Editing a minibinder against a cyanovirin-N domain protein

The starting design was a 68-residue helical minibinder, and its target was a cyanovirin-N domain-containing protein from Sordariales.

Target sequence: MKFTLATLTLGLAALPELASAGFSSTCSWSWQEPKYIVATCKRKDGSNLRTRQDMNLCVGADNWTGKLKTQDVGNAFNQCWNTAKASNTELRSTCWDFDESDVTSTVNIDGIMNNDDGYLWCYGHRSAPY

Starting binder: MFEEYYERIENAKGDKAKRKEIMLELVSLQEKYGGEEKNRKQLKEVISLAQQVIVVGYLYKKAQKEAQ

The binder lay against the target with its second and third helices. On helix 2, Lys16, Arg19 and Lys20 faced the target's acidic Asp99 and Glu100, while Met23, Leu24 and Val27 covered its aromatic loop residues Trp64 and Phe98. Helix 3 ran past target Asn63, Gln79 and Trp96.

All structures and binding effects here were computed, and none was measured. Each mutant was made from the best design so far, called the template.

1. Arg19→Phe + Tyr58→Leu replaced a helix 2 arginine that formed a salt bridge with target Glu100 and a helix 3 tyrosine that lay against target Trp81 and Trp96. Predicted binding with this pair worsened sharply. The mutant could not be placed reliably. Losing the charge pair, the aromatic packing or both may have been responsible.

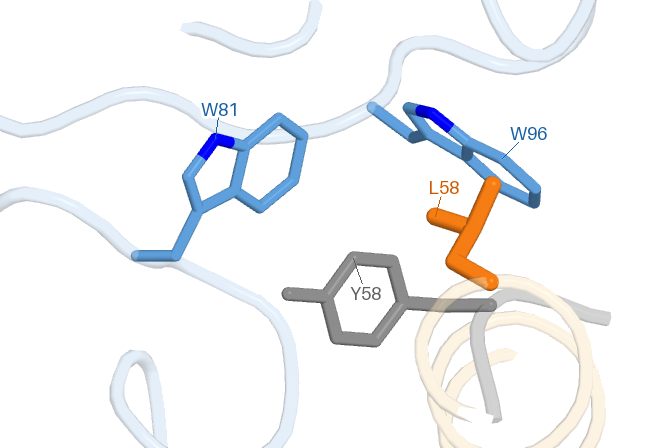
Tyr58→Leu is overlaid on the template's pose, with the old side chain gray, the new one orange, and target Trp81 and Trp96 blue. Dashes in these pictures mark polar contacts in a single prediction; some don't hold up in repeat predictions, and the text doesn't count them.

2. Lys16→Met changed a helix 2 residue that rested against target Glu100. On a quick computational pass, the edit seemed to hurt binding. No dependable pose emerged. Methionine is about as long as lysine but uncharged, so the positive charge probably mattered beside this acidic patch.

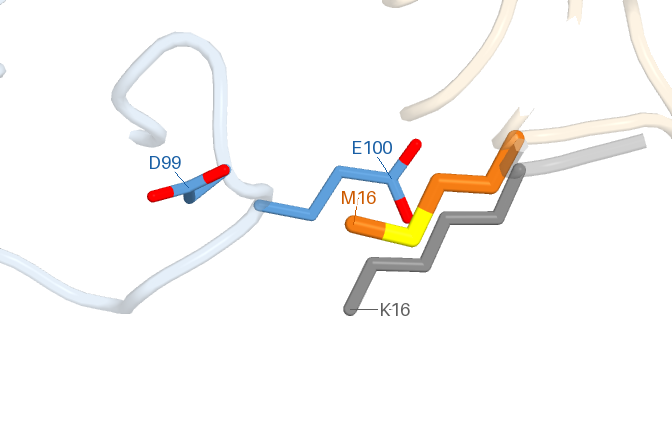
Lys16→Met is shown with target Asp99 and Glu100.

3. Ala50→Val + Val55→Leu enlarged two helix 3 residues, the first touching target Asn63 and the second Asn78 and Gln79. Carrying both, the binder was predicted to bind worse than the template. Its placement was uncertain, but extra nonpolar bulk may have fitted poorly against these polar side chains.

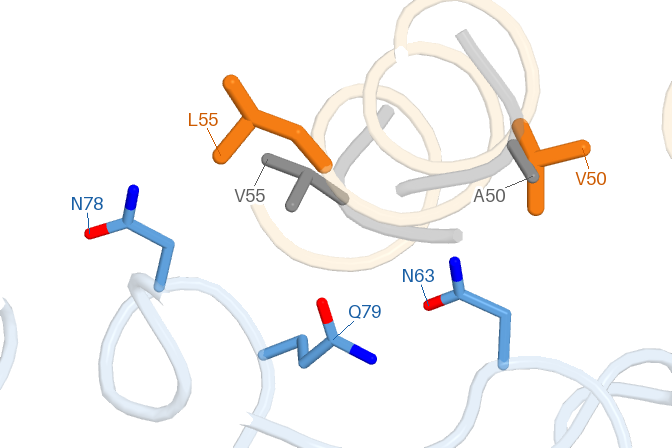
Ala50→Val + Val55→Leu is shown with target Asn63, Asn78 and Gln79.

4. Arg19→Ser + Ile54→Val shortened the partner of target Glu100 and a helix 3 residue nestled among target Asn63, Gln79 and Trp96. Modelling suggested that the pair greatly hindered recognition of the target. There was no trustworthy pose to inspect. Serine cannot form a salt bridge and valine fills less space, so either could have contributed.

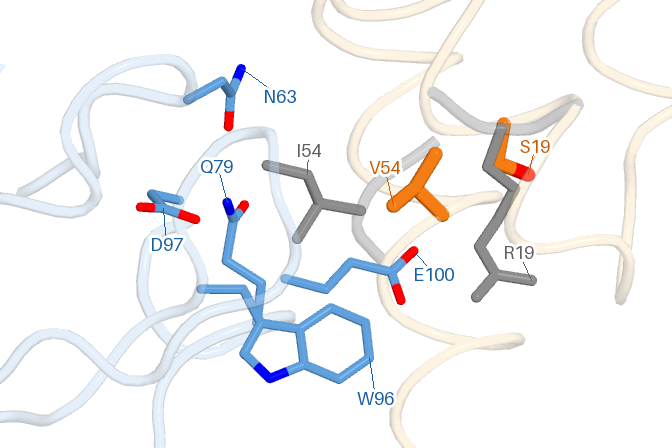
Arg19→Ser + Ile54→Val is overlaid on the template's pose near target Asn63, Gln79, Trp96 and Glu100.

5. Gln51→Thr altered a helix 3 residue that hydrogen-bonded to target Gln79 and the backbone of Gly74 and Asn75. The substitution greatly reduced predicted affinity. The new contacts could not be established, but the shorter, branched threonine probably could not reach glutamine's partners.

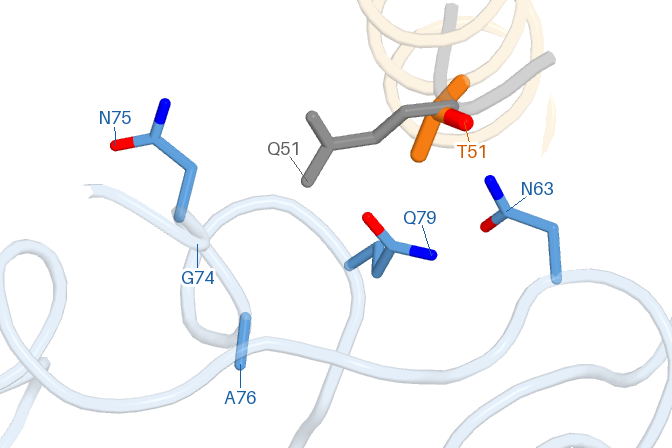
Gln51→Thr is overlaid on the template's pose near target Gly74, Asn75 and Gln79.

6. Arg19→Met + Tyr58→Ile replaced the salt bridge to target Glu100 and the ring against target Trp81 and Trp96. With the template as the baseline, the pair lowered computed affinity steeply. The binder found no convincing position. As in mutant 1, hydrophobic side chains apparently could not stand in for the charge, the ring or both.

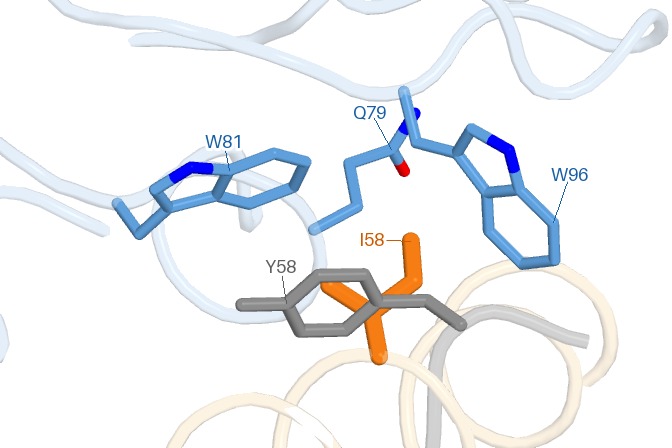
Tyr58→Ile is shown with target Gln79, Trp81 and Trp96.

7. Lys61→Asp reversed the charge of a residue late in helix 3 that touched target Trp96. Predicted binding with this edit improved, and the mutant became the template. Asp61 still touched Trp96, and binder Ile54 gained contact with target Asp97. Binder Leu24 left target Trp64, and Gln51 lost its bond to the target's Asn75 backbone. These exchanges did not clearly explain the gain.

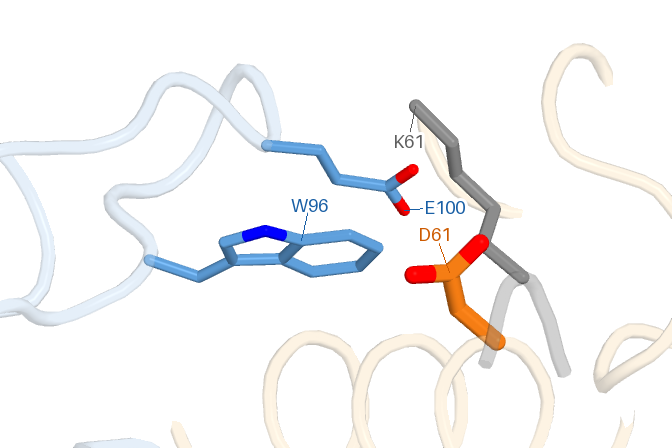
Lys61→Asp is shown with target Trp96 and Glu100.

8. Ile54→Gly + Gly57→Asp removed a side chain contacting target Asn63, Gln79, Trp96, Asp97 and Phe98, and added one where helix 3 only grazed Trp96 and Glu100. A quick prediction suggested that this hurt binding badly. The pose was unresolved. Glycine probably left a cavity and loosened the helix, while aspartate may have repelled Glu100.

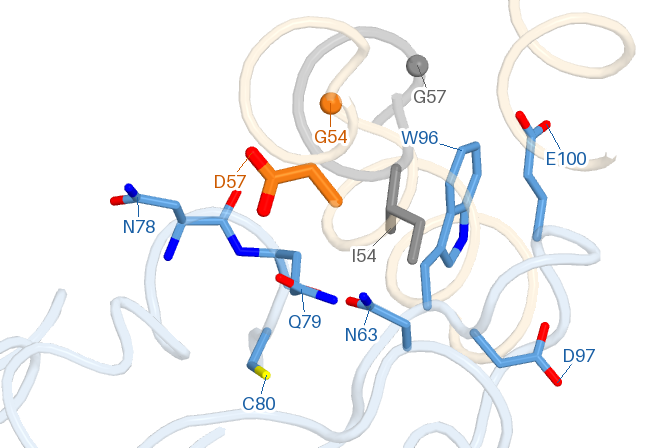
Ile54→Gly + Gly57→Asp is overlaid on the template's pose near target Asn63, Gln79, Trp96, Asp97 and Glu100.

9. Lys20→Gln neutralized the helix 2 residue that formed a salt bridge with target Asp99. Carrying it, the binder was expected to bind far worse than the template. Gln20 hydrogen-bonded to Asp99, while binder Ile54 lost contact with target Trp96 and Asp97. A neutral hydrogen bond was apparently a poor substitute for the charge pair in this pose.

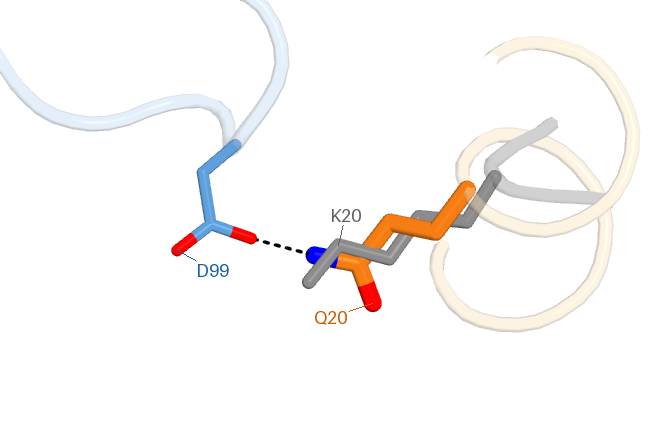
Lys20→Gln is shown with target Asp99.

10. Gln51→Thr + Ile54→Asn changed the glutamine bonded to target Gly74 and Gln79, and the isoleucine seated against Trp96 and its neighbours. The model indicated that the pair strongly hindered recognition. Both new side chains hydrogen-bonded to target Asn63, which lost its bond to the backbone of binder Ile47. The new bonds probably could not make up for the lost reach and nonpolar packing.

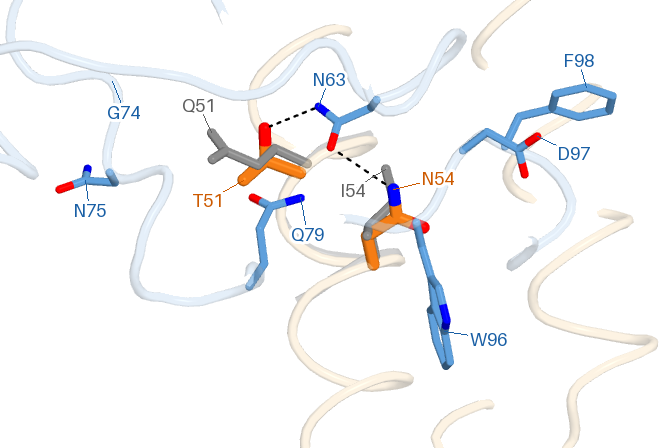
Gln51→Thr + Ile54→Asn is shown with target Asn63, Gly74, Gln79 and Trp96.

11. Lys44→Glu + Leu59→Lys changed two helix 3 residues, the first with no steady target contact and the second just brushing target Asn78. The substitutions greatly enhanced predicted affinity, and both entered the template. The binder shifted, with Glu44 against target Val73 and Lys59 making no lasting contact. Binder Lys16 took over the salt bridge to target Asp99 from Lys20 and also met Phe98. The new seating may explain the gain, though neither edit was tested alone.

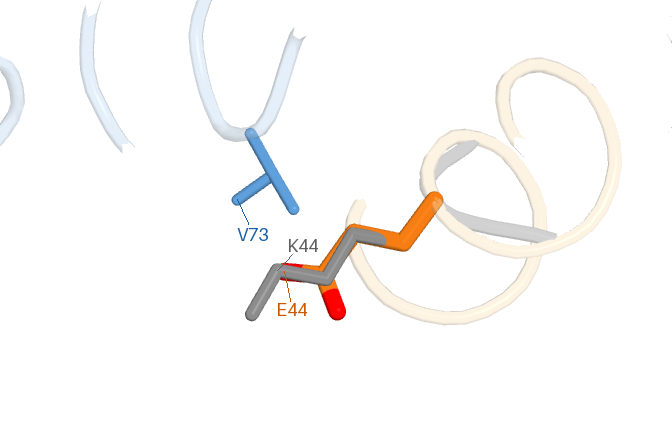
Lys44→Glu is shown near target Val73, with the earlier binder overlaid on the mutant's pose.

12. Val55→Arg + Asp61→Glu lengthened residues that by then touched target Trp96 and Glu100, respectively. Relative to the template, the pair raised computed affinity and was carried forward. Both kept their partners, although Glu61 sat close to the like charge of Glu100. Binder Arg40 and Leu43 gained contact with target Val73, and Ile54 with Asn63, while some other contacts lapsed. Arginine often lies well against a tryptophan ring, which may have helped, but its share could not be separated.

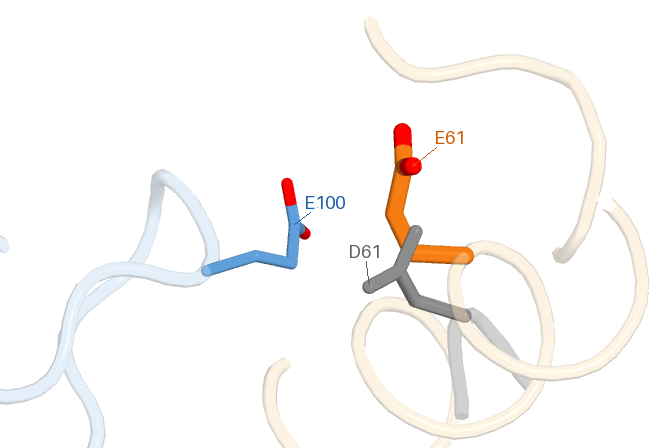
Asp61→Glu is shown with target Glu100.

13. Glu44→Leu + Glu61→Tyr replaced the acids beside target Val73 and Glu100. Modelled binding with these edits worsened markedly. Leu44 held no steady contact, Tyr61 lay against target Trp96, and the binder shifted so that Lys20 again replaced Lys16 as the partner of target Asp99. The edits seemed to undo part of the seating reached in mutant 11.

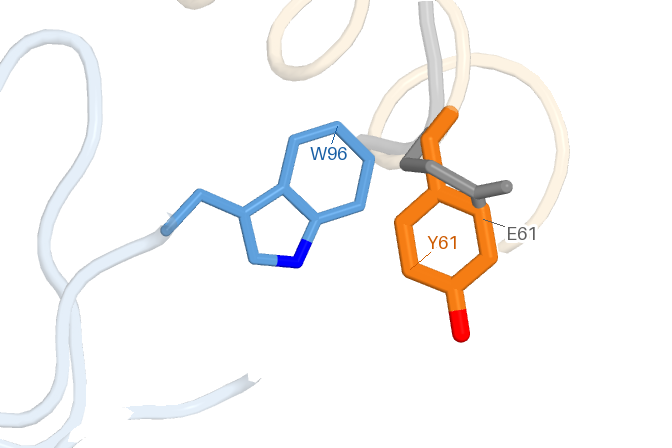
Glu61→Tyr is shown near target Trp96, with the template overlaid on the mutant's pose.

14. Glu61→Tyr alone exchanged the acid next to target Glu100 for a neutral ring. At first pass, the calculation pointed to much weaker binding. Tyr61 still touched Glu100, but binder Leu43 and Ile47 left target Val73, and Tyr58 lost its bond to the target's Ser101 backbone. The bulky ring may have displaced helix 3, outweighing any relief from charge repulsion.

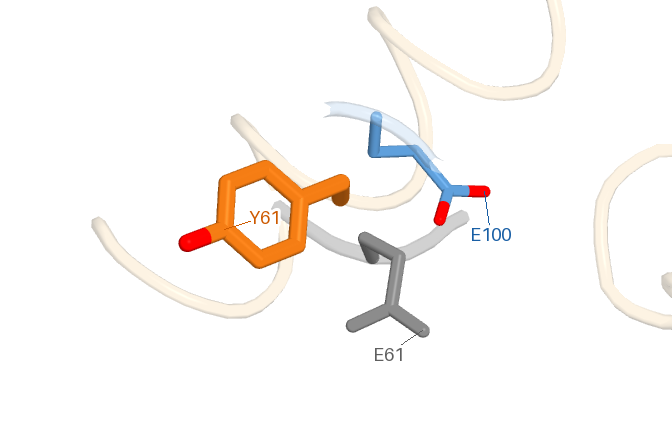
Glu61→Tyr is shown with target Glu100.

15. Val27→Ala + Glu61→Leu trimmed a helix 2 residue lying on target Asn63 and Trp64 and replaced the acid beside Glu100. With both edits, the binder was predicted to bind much worse than the template. Ala27 kept only Trp64, Leu61 met target Trp96, and the pose shifted, returning binder Lys20 to target Asp99. The resemblance to mutant 13 suggested a role for position 61, though thinner packing at 27 may also have counted.

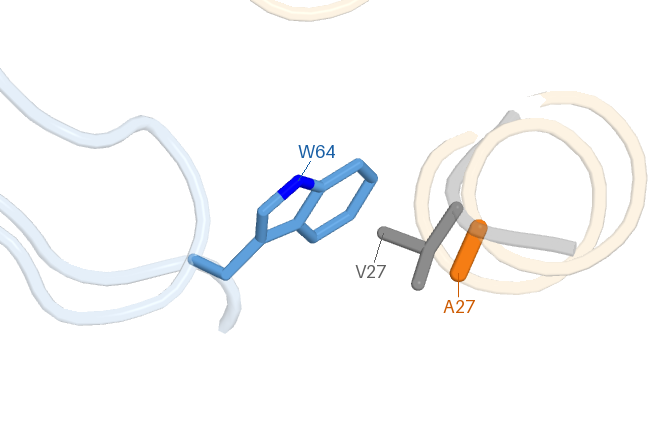
Val27→Ala is shown near target Trp64, with the template overlaid on the mutant's pose.

16. Met23→Leu + Leu24→Phe altered two helix 2 residues on target Trp64, with Met23 also touching Asn63 and Phe98. Modelling suggested that recognition was essentially unaffected, and the template was kept. Leu23 retained methionine's partners, whereas Phe24 only skimmed Trp64. This patch seemed to tolerate some exchange among hydrophobic side chains.

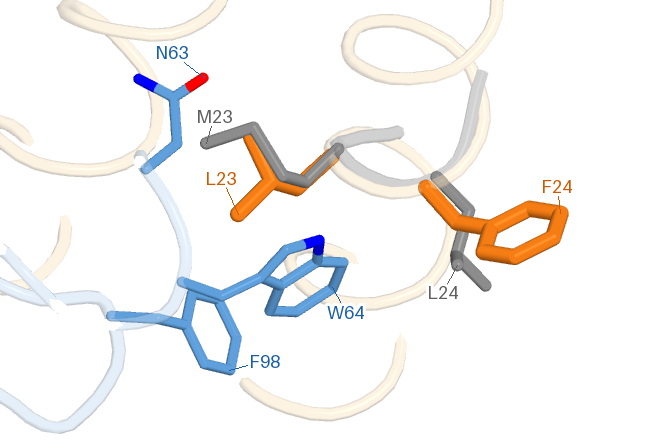
Met23→Leu + Leu24→Phe is shown with target Asn63, Trp64 and Phe98.

17. Leu24→Trp + Gln51→Thr changed the leucine on target Trp64 and the glutamine that bonded to target Asn75 and Gln79. The substitutions reduced predicted affinity severely. In a shifted pose, Trp24 had no steady partner and Thr51 bonded to target Asn63. Threonine had already been costly alone, so it was a likely cause, and the effect of tryptophan remained unclear.

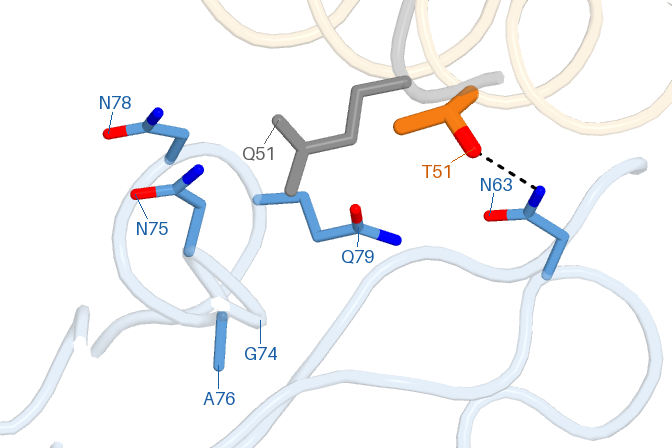
Gln51→Thr is shown with target Asn63, Asn75 and Gln79.

18. Ile47→Met + Gly57→Ser changed a helix 3 residue fitted against target Gln71, Val73 and Gly74, and a glycine that scarcely reached Glu100. Against the template baseline, computed affinity fell a long way. Met47 kept only Gly74. Ser57 hydrogen-bonded to Glu100, which lost its salt bridges with binder Lys16 and Arg19. Poorer loop packing, competition for Glu100 or both could explain the loss.

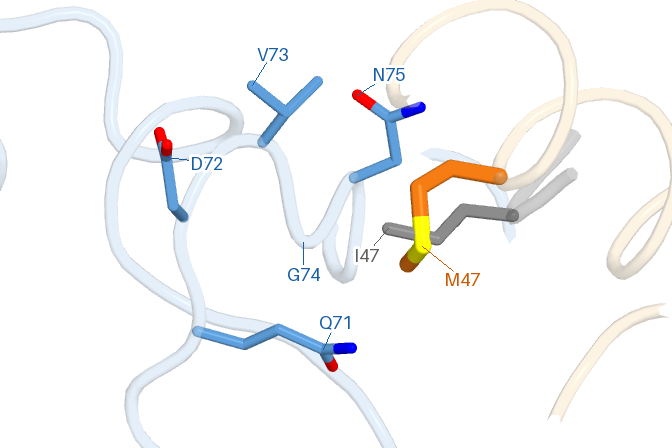
Ile47→Met is shown with target Gln71, Val73 and Gly74.

19. Tyr58→Met replaced a residue that lay against target Trp96 and Glu100 and hydrogen-bonded to Asp102 and the Ser101 backbone. Predicted binding with this edit worsened greatly. The binder shifted, and Met58 settled against target Gln79, Trp81 and Trp96 without those bonds. The site probably favored a ring bearing a hydroxyl, consistent with mutants 1 and 6.

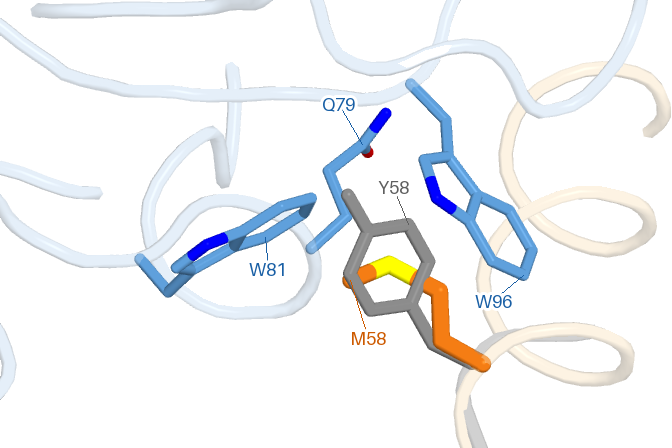
Tyr58→Met is shown near target Gln79, Trp81 and Trp96, with the template overlaid on the mutant's pose.

The best design overall was mutant 12, which differed from the start by Lys44→Glu + Val55→Arg + Leu59→Lys + Lys61→Glu. It was predicted to bind far better than the starting design, and its interface was modelled with confidence.

Final binder: MFEEYYERIENAKGDKAKRKEIMLELVSLQEKYGGEEKNRKQLEEVISLAQQVIRVGYKYEKAQKEAQ

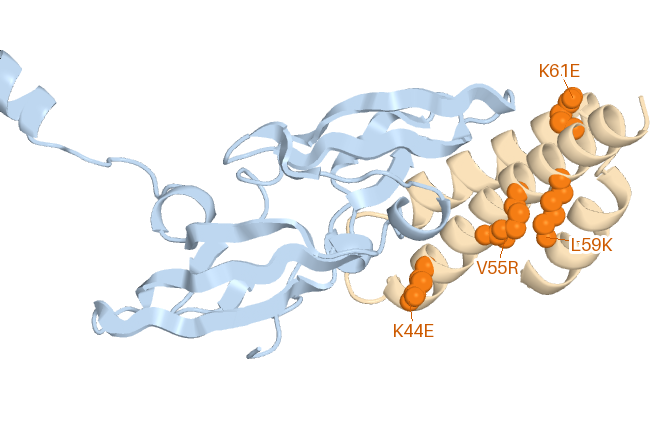
The final complex is shown with the target pale blue, the binder pale orange and the side chains that differ from the start as orange spheres.

On binder helix 2, the predictions favored positive charges at 16, 19 and 20, around target Phe98, Asp99 and Glu100. Single edits supported both lysines in the earlier pose, whereas Arg19 was only changed in pairs. Hydrophobic residues at 23, 24 and 27 suited target Trp64, with some freedom at 23 and 24.

On helix 3, they favored glutamine at 51 to reach the target's loop backbone, and tyrosine at 58 to combine packing with hydrogen bonds. Paired edits also pointed to isoleucine at 47 and 54, against target Val73 and Trp96 respectively. An acid was preferred at 61 despite nearby target Glu100, while Glu44, Arg55 and Lys59 were supported only in combinations.

The predictions argued against neutralizing the basic patch, placing threonine at 51, making 58 aliphatic or putting a bulky neutral residue at 61. A new hydrogen bond did not compensate when it came at the expense of established salt bridges or packing.